# Reading a minibinder's interface with a Burkholderia amidohydrolase

The target is an amidohydrolase from Burkholderia, possibly just one domain of it. The site of interest comprises its N-terminal strand, a nearby helix and the loops on either side of that helix.

Target sequence: MKIFVDGVPESKTAALLEPYAGTDDCGLALWSLDALDEICLLADTAGFDLHFHTLADRAVRMTLDALEYVQIRNGRRDRRAQLAHLQLVDPADMGRFNRLGAIASVQTLWTAAREQQQLYRDLLGAERAKHNYPFPSLRNAGAMLAAGSDRSVSTMDPMQIIQTGVTHRLIDPPDSPPWNPHERLDLLTMLEAYTVNTAYALRFDDCTGSLEAGKDASLAIRDRNPFDHPVGTFAQTRVIETYFRGEVVYAAPGRAD

Starting binder, 63 residues: HRPIYLIFYRNKDGDDIMRVIDQDGDIHLLKDENLRAKMEEDDPNILIIYDKKTGEKVILFAQ

Folding the sequences together gives this model.
């Protein structure tokens, strides 16, 4: 079950804790707290997996509050609830992902939205805009990062998305300035997000002989080792062959499974 | 097997709406002020979302 808690900043429908800059408008998050809590509780009781569209910090807080309510009422379970987008997250909420077993579903293509940088500064103000997509902060607070399964992402080359998340630069031109360089992820974290963590989020981590074998998901034979090249060239890595057992081969020399 | 979507938004008339896309891909529009939810009495895997004024129902299956 996918629940849209808010919209997007471009239309002022992302739900904010503090108003859009120069306004009294906190955007569109018009779930009553009681309505969101009730729907999440009954959906959890019925056995639905919960996935949330959560762009901004108020939507994230409302969603984490609903998941906490569900946990209090229905007890602890292996829920693997996913919060997607996460353009703005209040620091007080970052540790709650781990505590509630919630997964940060990330899309890093937007971390190099160079044309949109000024728009986000105008909408959010300079302070909030420089903390957009705080994925390292989420990971450091204990959140699992998994690659988002949004259809717009599924038509893009994963290597280009990974390079963008590591560099915060456009693929073309490759020398573009980074958007928020302090919010860049390391290559290992991005590869884990696309492989083992996505398998866990989709509940097929047990059916592959998983952690020891590292053989879930599709196997991709690449023309090069991405750790032996400049990170700004990662998107030039080519997939030659794809299998359903594609694990990461970069962590151990000569230990590709 | 299709993903179920619950989309809360405010329409052009200022009404608060839940758009539900059910497991068959059918679209249902419910006013938030009348929105209620309950479990199906005889099936623990069925969630019912309904308008308390009209009695219109959306039946959602967990599997």
């Amino acid at each position: 079950m996918k629940i849209f808690v808010d919209g997007v900043p471009e239309s002022k429908t992302a739900a904010l804790l503090e108003p859009y800059a120069g306004t009294d408008d906190c955007g569109l998050a018009l779930w009553s707290l009681d309505a969101l809590d009730e729907i999440c509780l009954l959906a959890d009781t019925a056995g639905f997996d919960l996935h949330f569209h959560t762009l901004a910090d108020r939507a994230v807080r409302m969603t984490l509050d609903a998941l906490e309510y569900v946990q209090i009422r229905n007890g602890r379970r292996d829920r693997r609830a996913q919060l997607a987008h996460l353009q703005l997250v209040d620091p007080a909420d970052m540790g709650r992902f781990n505590r509630l077993g919630a997964i940060a579903s990330v899309q890093t293509l937007w971390t190099a939205a160079r044309e949109q940088q000024q728009l986000y500064r105008d909408l959010l103000g300079a302070e909030r805009a420089k903390h957009n997509y705080p994925f390292p902060s989420l990971r450091n607070a204990g959140a699992m990062l998994a690659a988002g399964s949004d259809r717009s992402v599924s038509t893009m080359d994963p290597m280009q998305i990974i390079q963008t998340g590591v560099t915060h630069r456009l693929i073309d031109p490759p020398d573009s300035p980074p958007w928020n360089p302090h919010e860049r992820l390391d290559l290992l974290t991005m590869l884990e997000a696309y492989t083992v963590n996505t398998a866990y989020a989709l509940r097929f981590d047990d059916c592959t002989g998983s952690l020891e074998a590292g053989k879930d998901a599709s196997l991709a034979i690449r023309d090069r080792n991405p750790f032996d090249h400049p990170v700004g060239t990662f998107a030039q890595t080519r997939v030659i062959e794809t299998y359903f057992r594609g694990e990461v081969v970069y962590a151990a020399p000569g230990r590709a499974d | 097997h299709r993903p179920i979507y619950l989309i809360f938004y405010r329409n052009k008339d200022g009404d608060d709406i839940m758009r539900v896309i059910d497991q068959d891909g059918d679209i249902h529009l419910l006013k938030d002020e009348n929105l209620r939810a309950k479990m199906e009495e005889d099936d623990p895997n069925i969630l019912i979302i309904y308008d308390k004024k009209t009695g219109e129902k959306v039946i959602l299956f967990a599997q």

All structures and shifts in binding described here are computed by a model, not measured. Each mutant is made from, and compared with, the best design so far, called the baseline. Changes are always to the binder.

## The binder's strands

Mutant 1 carries L6F, in the first strand. The starting binder has no reliable placement on the target, so Leu6 has no assignable contacts. How does the mutant's predicted affinity compare?

Prediction: Lower. The mutant cannot be placed either, so contacts offer no explanation. The baseline stays.

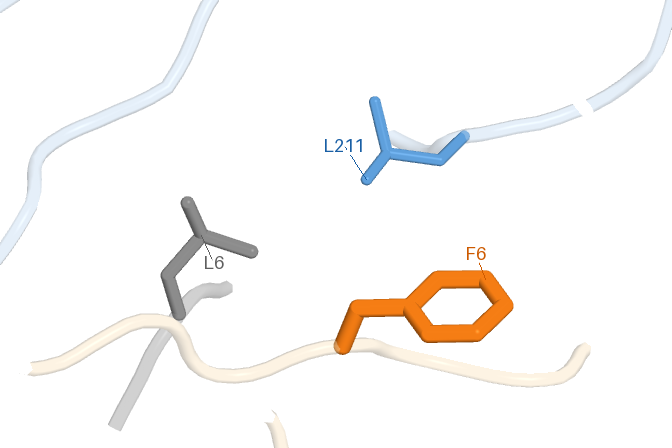
L6F near target Leu211, with the old binder laid onto the new pose; the old side chain is gray, the new one orange and target residues blue. The close-ups each come from a single predicted structure, whose polar contacts are dashed; the text goes by what most predictions agree on, which may be fewer bonds.

Mutant 2 carries L60Q, in the sixth strand, where the partners of Leu60 are likewise unknown. Should we expect a downgrade?

Prediction: Yes. The pose remains uncertain, leaving the cause open. Leu60 stays.

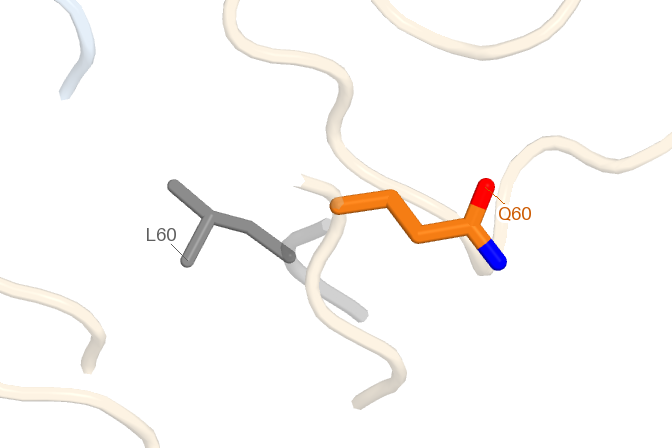
L60Q, with the old binder laid onto the new pose and no target residue near enough to draw.

Mutant 3 carries F8P, replacing first-strand Phe8, which also has no assignable contacts. True or false: mutant and baseline are predicted to bind about equally?

Prediction: False; the mutant binds far better. A well-defined pose appears, with Pro8 nestled against target Phe4, Leu30 and Trp31. Proline's compact ring often sits well against aromatic side chains, and its restricted backbone may also help shape the strand. F8P enters the baseline.

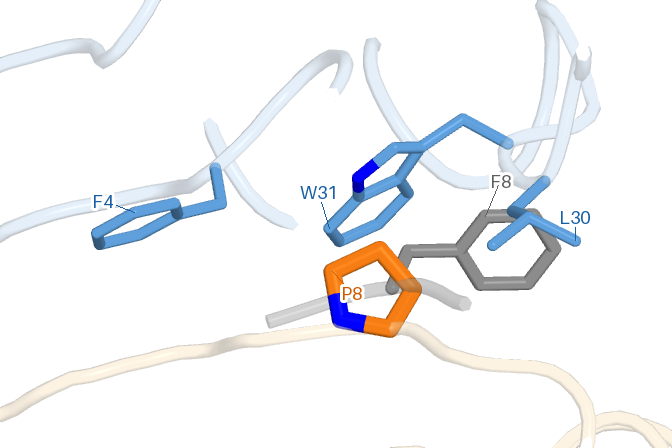
F8P with target Phe4, Leu30 and Trp31.

## Along the target helix

Mutant 4 carries M39N. Met39, in the binder's fourth strand, rests against target Leu42, Thr45 and Ala46. Does modelled binding go up, go down or stay flat?

Prediction: Up. Asn39 still meets Leu42 and Thr45 and adds a hydrogen bond to the Leu42 backbone. That bond plausibly outweighs losing the Ala46 contact and the one between binder Ala62 and target Gly47. M39N is carried forward.

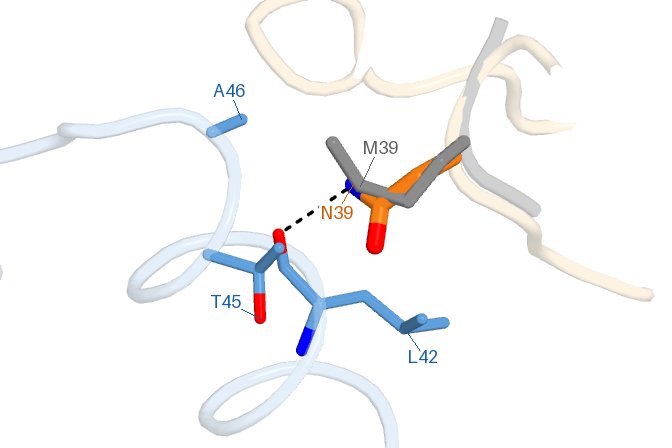
M39N with target Leu42, Thr45 and Ala46.

Mutant 5 carries L47F. Leu47, in the binder's fifth strand, lies against target Leu42, Ala43 and Phe48. How does the computed affinity compare with the baseline's?

Prediction: Lower. Phe47 keeps those partners and also reaches target Met1 and Ile39, but binder Ile49 loses contact with Ile39. The larger ring may crowd its neighbor, so touching more need not mean fitting better. Leu47 stays.

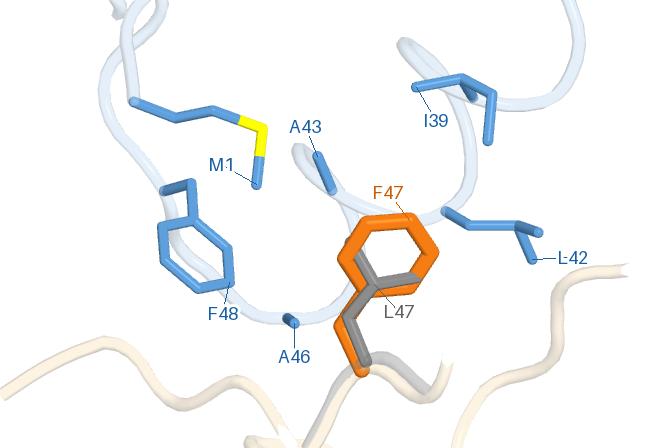
L47F with target Met1, Ile39, Leu42, Ala43, Ala46 and Phe48.

Mutant 6 carries N39A. Binder Asn39 contacts target Leu42 and Thr45 and hydrogen-bonds to the Leu42 backbone. Is this a predicted downgrade?

Prediction: Yes. Ala39 only grazes Leu42, and the return of binder Ala62 to target Gly47 does not compensate. Neither alanine nor methionine matches asparagine, which points to the value of its amide. Asn39 stays.

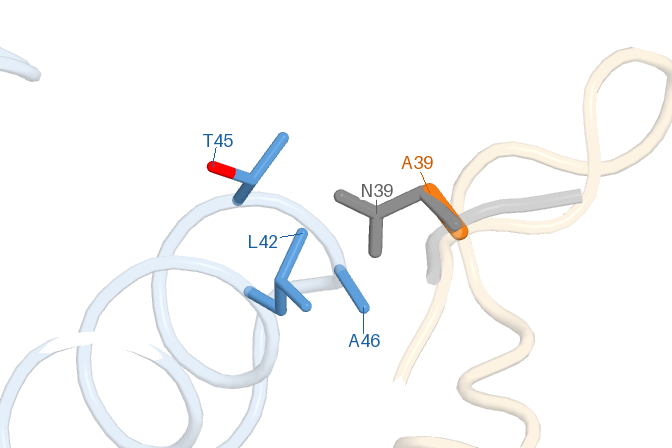
N39A with target Leu42, Thr45 and Ala46.

## Beside the target's N-terminal strand

Mutant 7 carries Y5K. Tyr5, in the binder's first strand, leans on target Lys2 and Phe4. The claim is that predicted binding stays about equal. True or false?

Prediction: False; the mutant binds worse. Lys5 keeps Phe4 but loses Lys2, while binder Ala62 regains target Gly47. A ring can lie along a lysine's hydrocarbon stem, whereas another lysine may be repelled by its charge. Tyr5 stays.

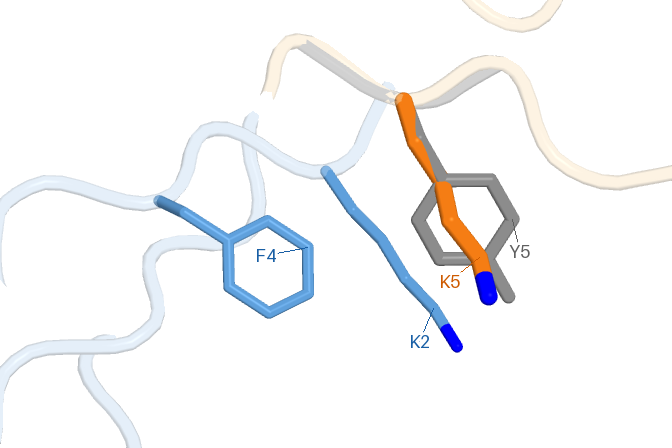
Y5K with target Lys2 and Phe4.

Mutant 8 carries I4W. Binder Ile4 fits against target Met1 and Phe48, and its backbone hydrogen-bonds to that of target Lys2. Is expected binding up, down or flat?

Prediction: Down, sharply. The binder no longer has a dependable pose. Tryptophan is probably too bulky to fit here while the two strands remain paired. Ile4 stays.

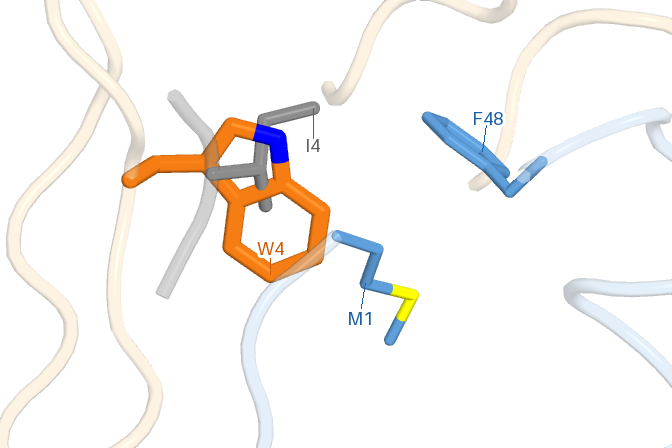
I4W with target Met1 and Phe48.

## Across the helix and strand

Mutant 9 carries N39D+P44K. Binder Asn39 bonds to the target's Leu42 backbone and touches Thr45, while Pro44, in a binder loop, brushes target Thr45 and Ala46. How does predicted affinity compare?

Prediction: Much lower. Asp39 makes no lasting contact, and Lys44 only skims target Thr45, Ala46 and Gly47. Charged aspartate cannot donate a hydrogen bond as asparagine can, and removing proline may loosen the loop. The two effects cannot be separated, and neither change is kept.

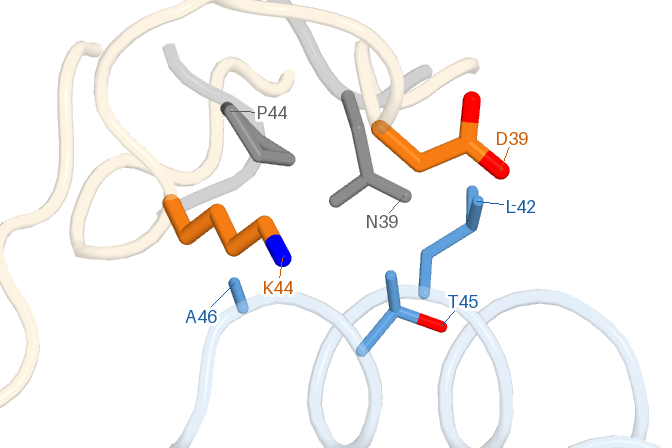
N39D+P44K with target Leu42, Thr45 and Ala46.

Mutant 10 carries I7F+P8Y. Binder Ile7 touches target Phe4, and Pro8 meets target Phe4, Leu30 and Trp31. Should we expect a downgrade?

Prediction: Yes, a large one, with no trustworthy pose. Tyr8 restores an aromatic ring where the starting binder has one, perhaps recreating a poor fit, but Phe7 could also be responsible. The baseline stands.

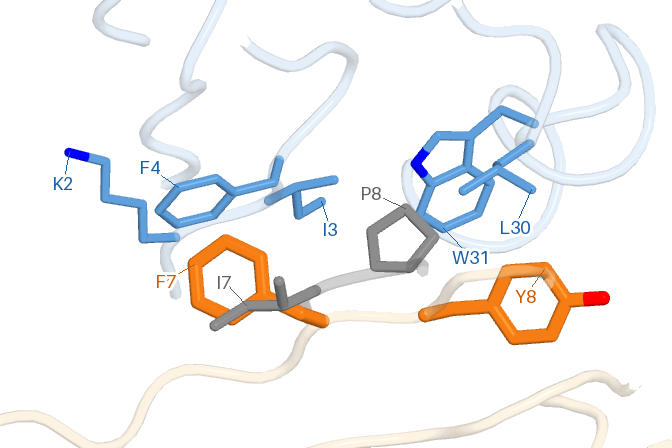
I7F+P8Y laid onto the baseline's pose, with target Lys2, Ile3, Phe4, Leu30 and Trp31.

Mutant 11 carries P44I. Binder Pro44 makes only glancing contact with target Thr45 and Ala46. True or false: modelled binding is about the same as the baseline's?

Prediction: False; the mutant binds far worse and cannot be reliably placed. Such light contacts do not explain the loss. Proline may instead hold the loop in a shape that positions binder Asn39 and Leu47. Pro44 stays.

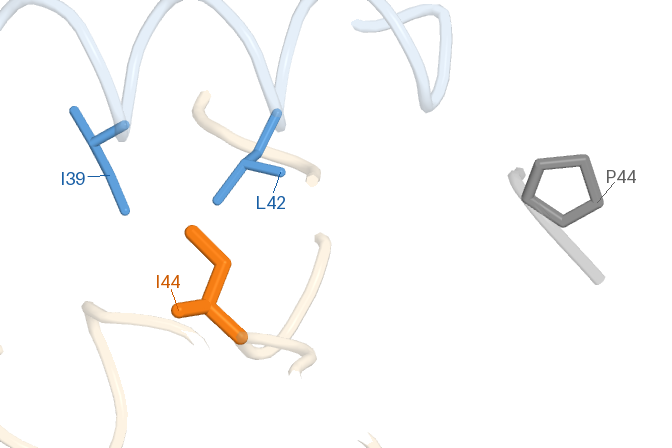
P44I laid onto the baseline's pose, with target Ile39 and Leu42.

Mutant 12 carries I49L. Ile49, in the binder's fifth strand, sits against target Ile39. Is computed binding up, down or flat?

Prediction: Flat. Leu49 touches Ile39 more lightly, and binder Ala62 picks up target Gly47. A similarly sized hydrophobic side chain seems to serve about as well. The baseline keeps Ile49.

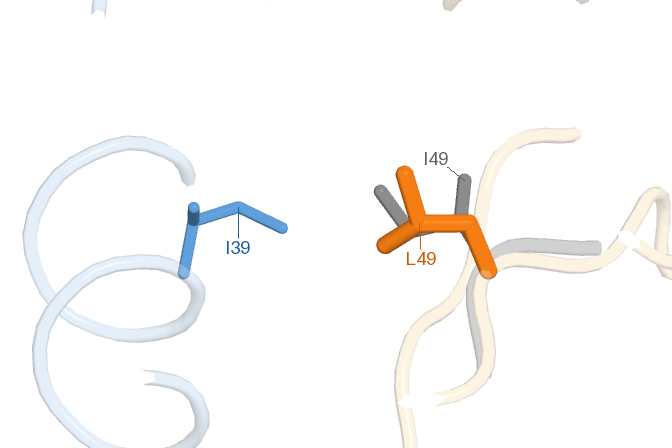
I49L with target Ile39.

## At the target's loops

Mutant 13 carries D32M+F61R. Asp32, in a binder loop, has no persistent target contact, and Phe61, in the sixth strand, grazes target Phe48. How does expected affinity compare?

Prediction: Higher. Met32 settles against target Leu30 and Trp31, Arg61 still only grazes Phe48, and binder Ala62 gains target Gly47. Methionine covering a hydrophobic patch is a plausible reason, although neither change is tested alone. Both enter the baseline.

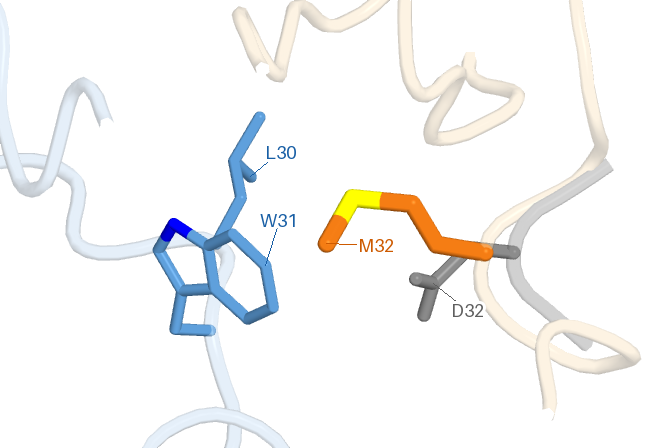
D32M with target Leu30 and Trp31.

Mutant 14 carries R61Y. Binder Arg61 just reaches target Phe48. Is this a predicted downgrade?

Prediction: No, essentially a lateral move. Tyr61 makes the same faint contact, suggesting that this position accepts quite different side chains. Arg61 stays.

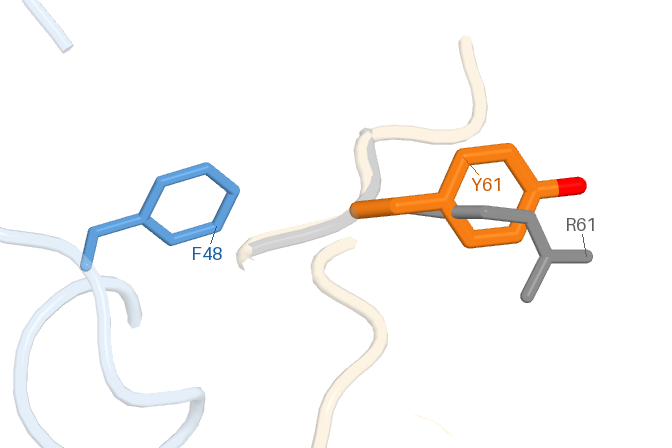
R61Y with target Phe48.

## Around target Met1, Trp31 and Phe48

Mutant 15 carries I4H+R61L. Binder Ile4 contacts target Met1 and Phe48 and pairs with the Lys2 backbone, while Arg61 brushes Phe48. The claim is that predicted binding is about unchanged. True or false?

Prediction: False; the mutant binds worse. His4 keeps the backbone bond and Phe48 but loses Met1, and Leu61 remains peripheral. Binder Leu47 loses target Phe48, and binder Ala62 loses Gly47 and Phe48, though binder Gln63 gains target Asp49. Polar histidine may unsettle the hydrophobic cluster, but a role for Leu61 is not excluded. Neither change is kept.

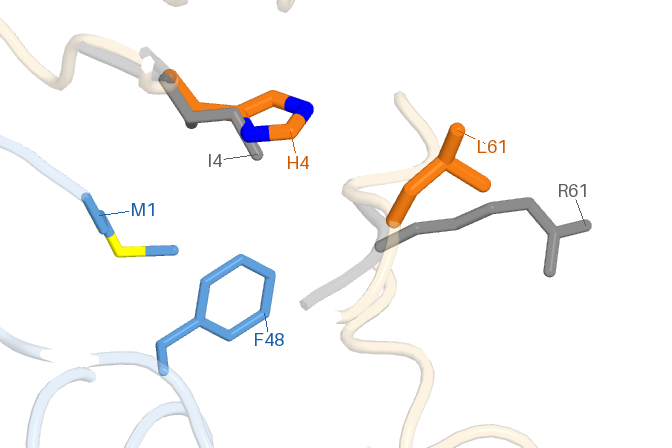
I4H+R61L with target Met1 and Phe48.

Mutant 16 carries P8D+N45M. Binder Pro8 rests on target Phe4, Leu30 and Trp31, while Asn45, in a binder loop, skims target Ala46 and Phe48. Is modelled binding up, down or flat?

Prediction: Far down, and the pose becomes uncertain. Putting a charge against that nonpolar patch is probably costly, though Met45 may also disturb its loop. The baseline stands.

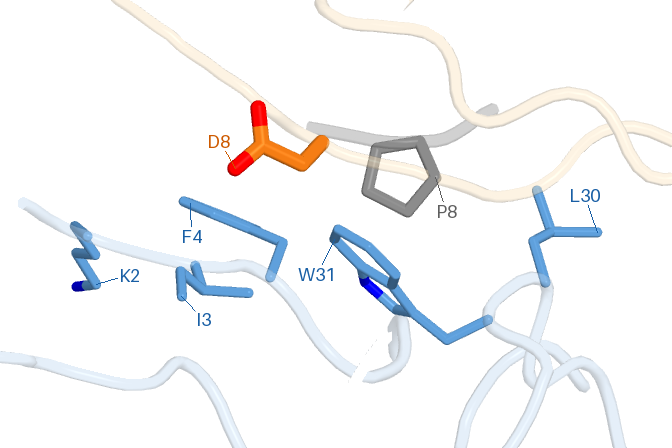
P8D laid onto the baseline's pose, with target Lys2, Ile3, Phe4, Leu30 and Trp31.

Mutant 17 carries L47W+R61F. Binder Leu47 meets target Leu42, Ala43 and Phe48, and Arg61 lightly touches Phe48. How does computed affinity compare?

Prediction: Much lower. Trp47 adds target Met1 and Ile39 while binder Ile49 loses Ile39, just as with L47F. Phe61 only brushes Phe48, and binder Asp16 gains target Leu30. The repeated pattern suggests crowding at position 47, although this pair does not isolate it. Neither change is kept.

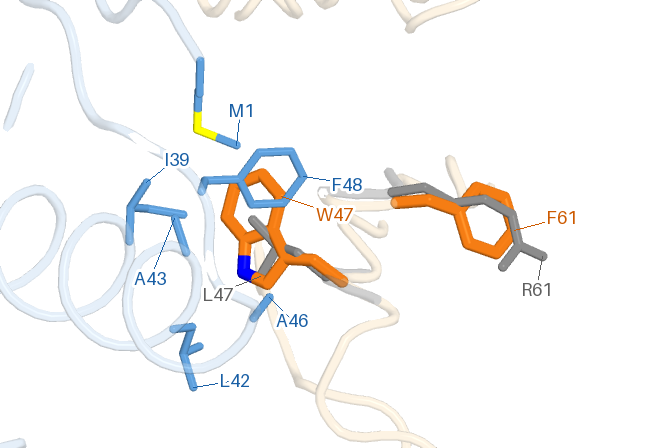
L47W+R61F with target Met1, Ile39, Leu42, Ala43, Ala46 and Phe48.

Mutant 18 carries L6F+L47A. Binder Leu6 contacts target Met1, Ile3 and Trp31 and forms backbone hydrogen bonds with Lys2 and Phe4. Binder Leu47 contacts target Leu42, Ala43 and Phe48. Should we expect a downgrade?

Prediction: Yes, a large one, leaving no reliable placement. Phe6 may overfill its space, Ala47 may leave a hollow, or both. The baseline stands.

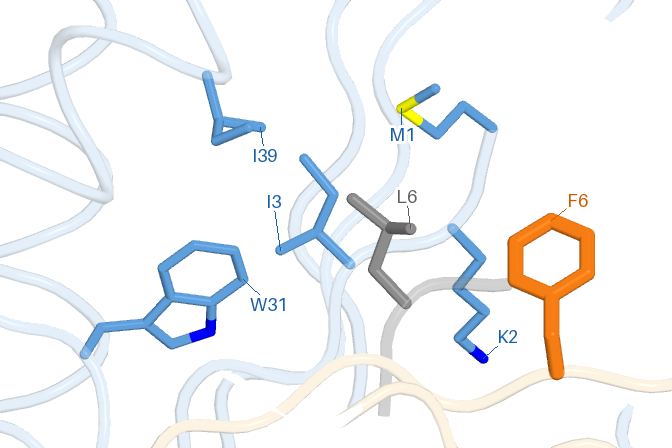
L6F laid onto the baseline's pose, with target Met1, Lys2, Ile3, Trp31 and Ile39.

## The whole interface

The best design overall is mutant 13, which differs from the start by F8P+D32M+M39N+F61R and is predicted to bind far better, in a well-defined pose.

Final sequence: HRPIYLIPYRNKDGDDIMRVIDQDGDIHLLKMENLRAKNEEDDPNILIIYDKKTGEKVILRAQ

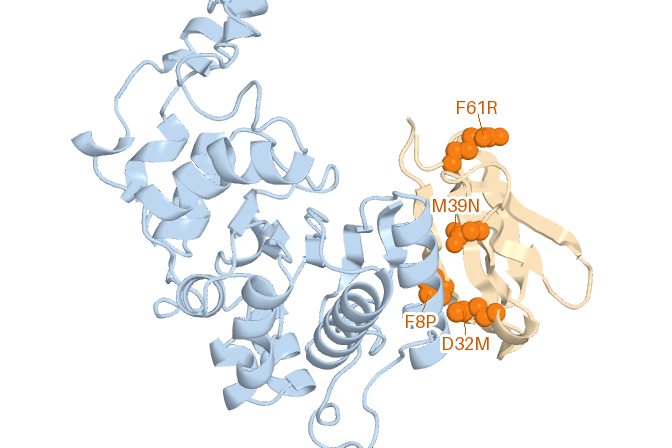
The final complex, with the target pale blue, the binder pale orange and side chains that differ from the start as orange spheres.

The predictions favor a binder whose first strand pairs with the target's N-terminal strand, through backbone hydrogen bonds from binder Ile4 and Leu6 to target Lys2 and Phe4. Binder Tyr5 and Ile7 add side-chain contacts with Lys2 and Phe4, respectively. Medium-sized aliphatic residues suit binder positions 4, 6 and 47, which together cover target Met1, Ile3, Trp31, Leu42, Ala43 and Phe48. Isoleucine or leucine serves at position 49, beside target Ile39.

The modelled interface also favors proline at binder position 8, against target Phe4, Leu30 and Trp31, and asparagine at 39, bonded to the target helix's backbone. Proline is preferred at 44, probably for loop shape. Methionine at 32 extends the hydrophobic contact, though its benefit is inferred from a paired change, and position 61 appears tolerant.

The predictions argue against large aromatic residues at binder positions 4, 8 and 47, and probably 6, against lysine at 5 beside target Lys2, and against giving up Asn39 or Pro44. With less certainty, because each comes with another change, they also disfavor histidine at 4, aspartate at 8 and alanine at 47.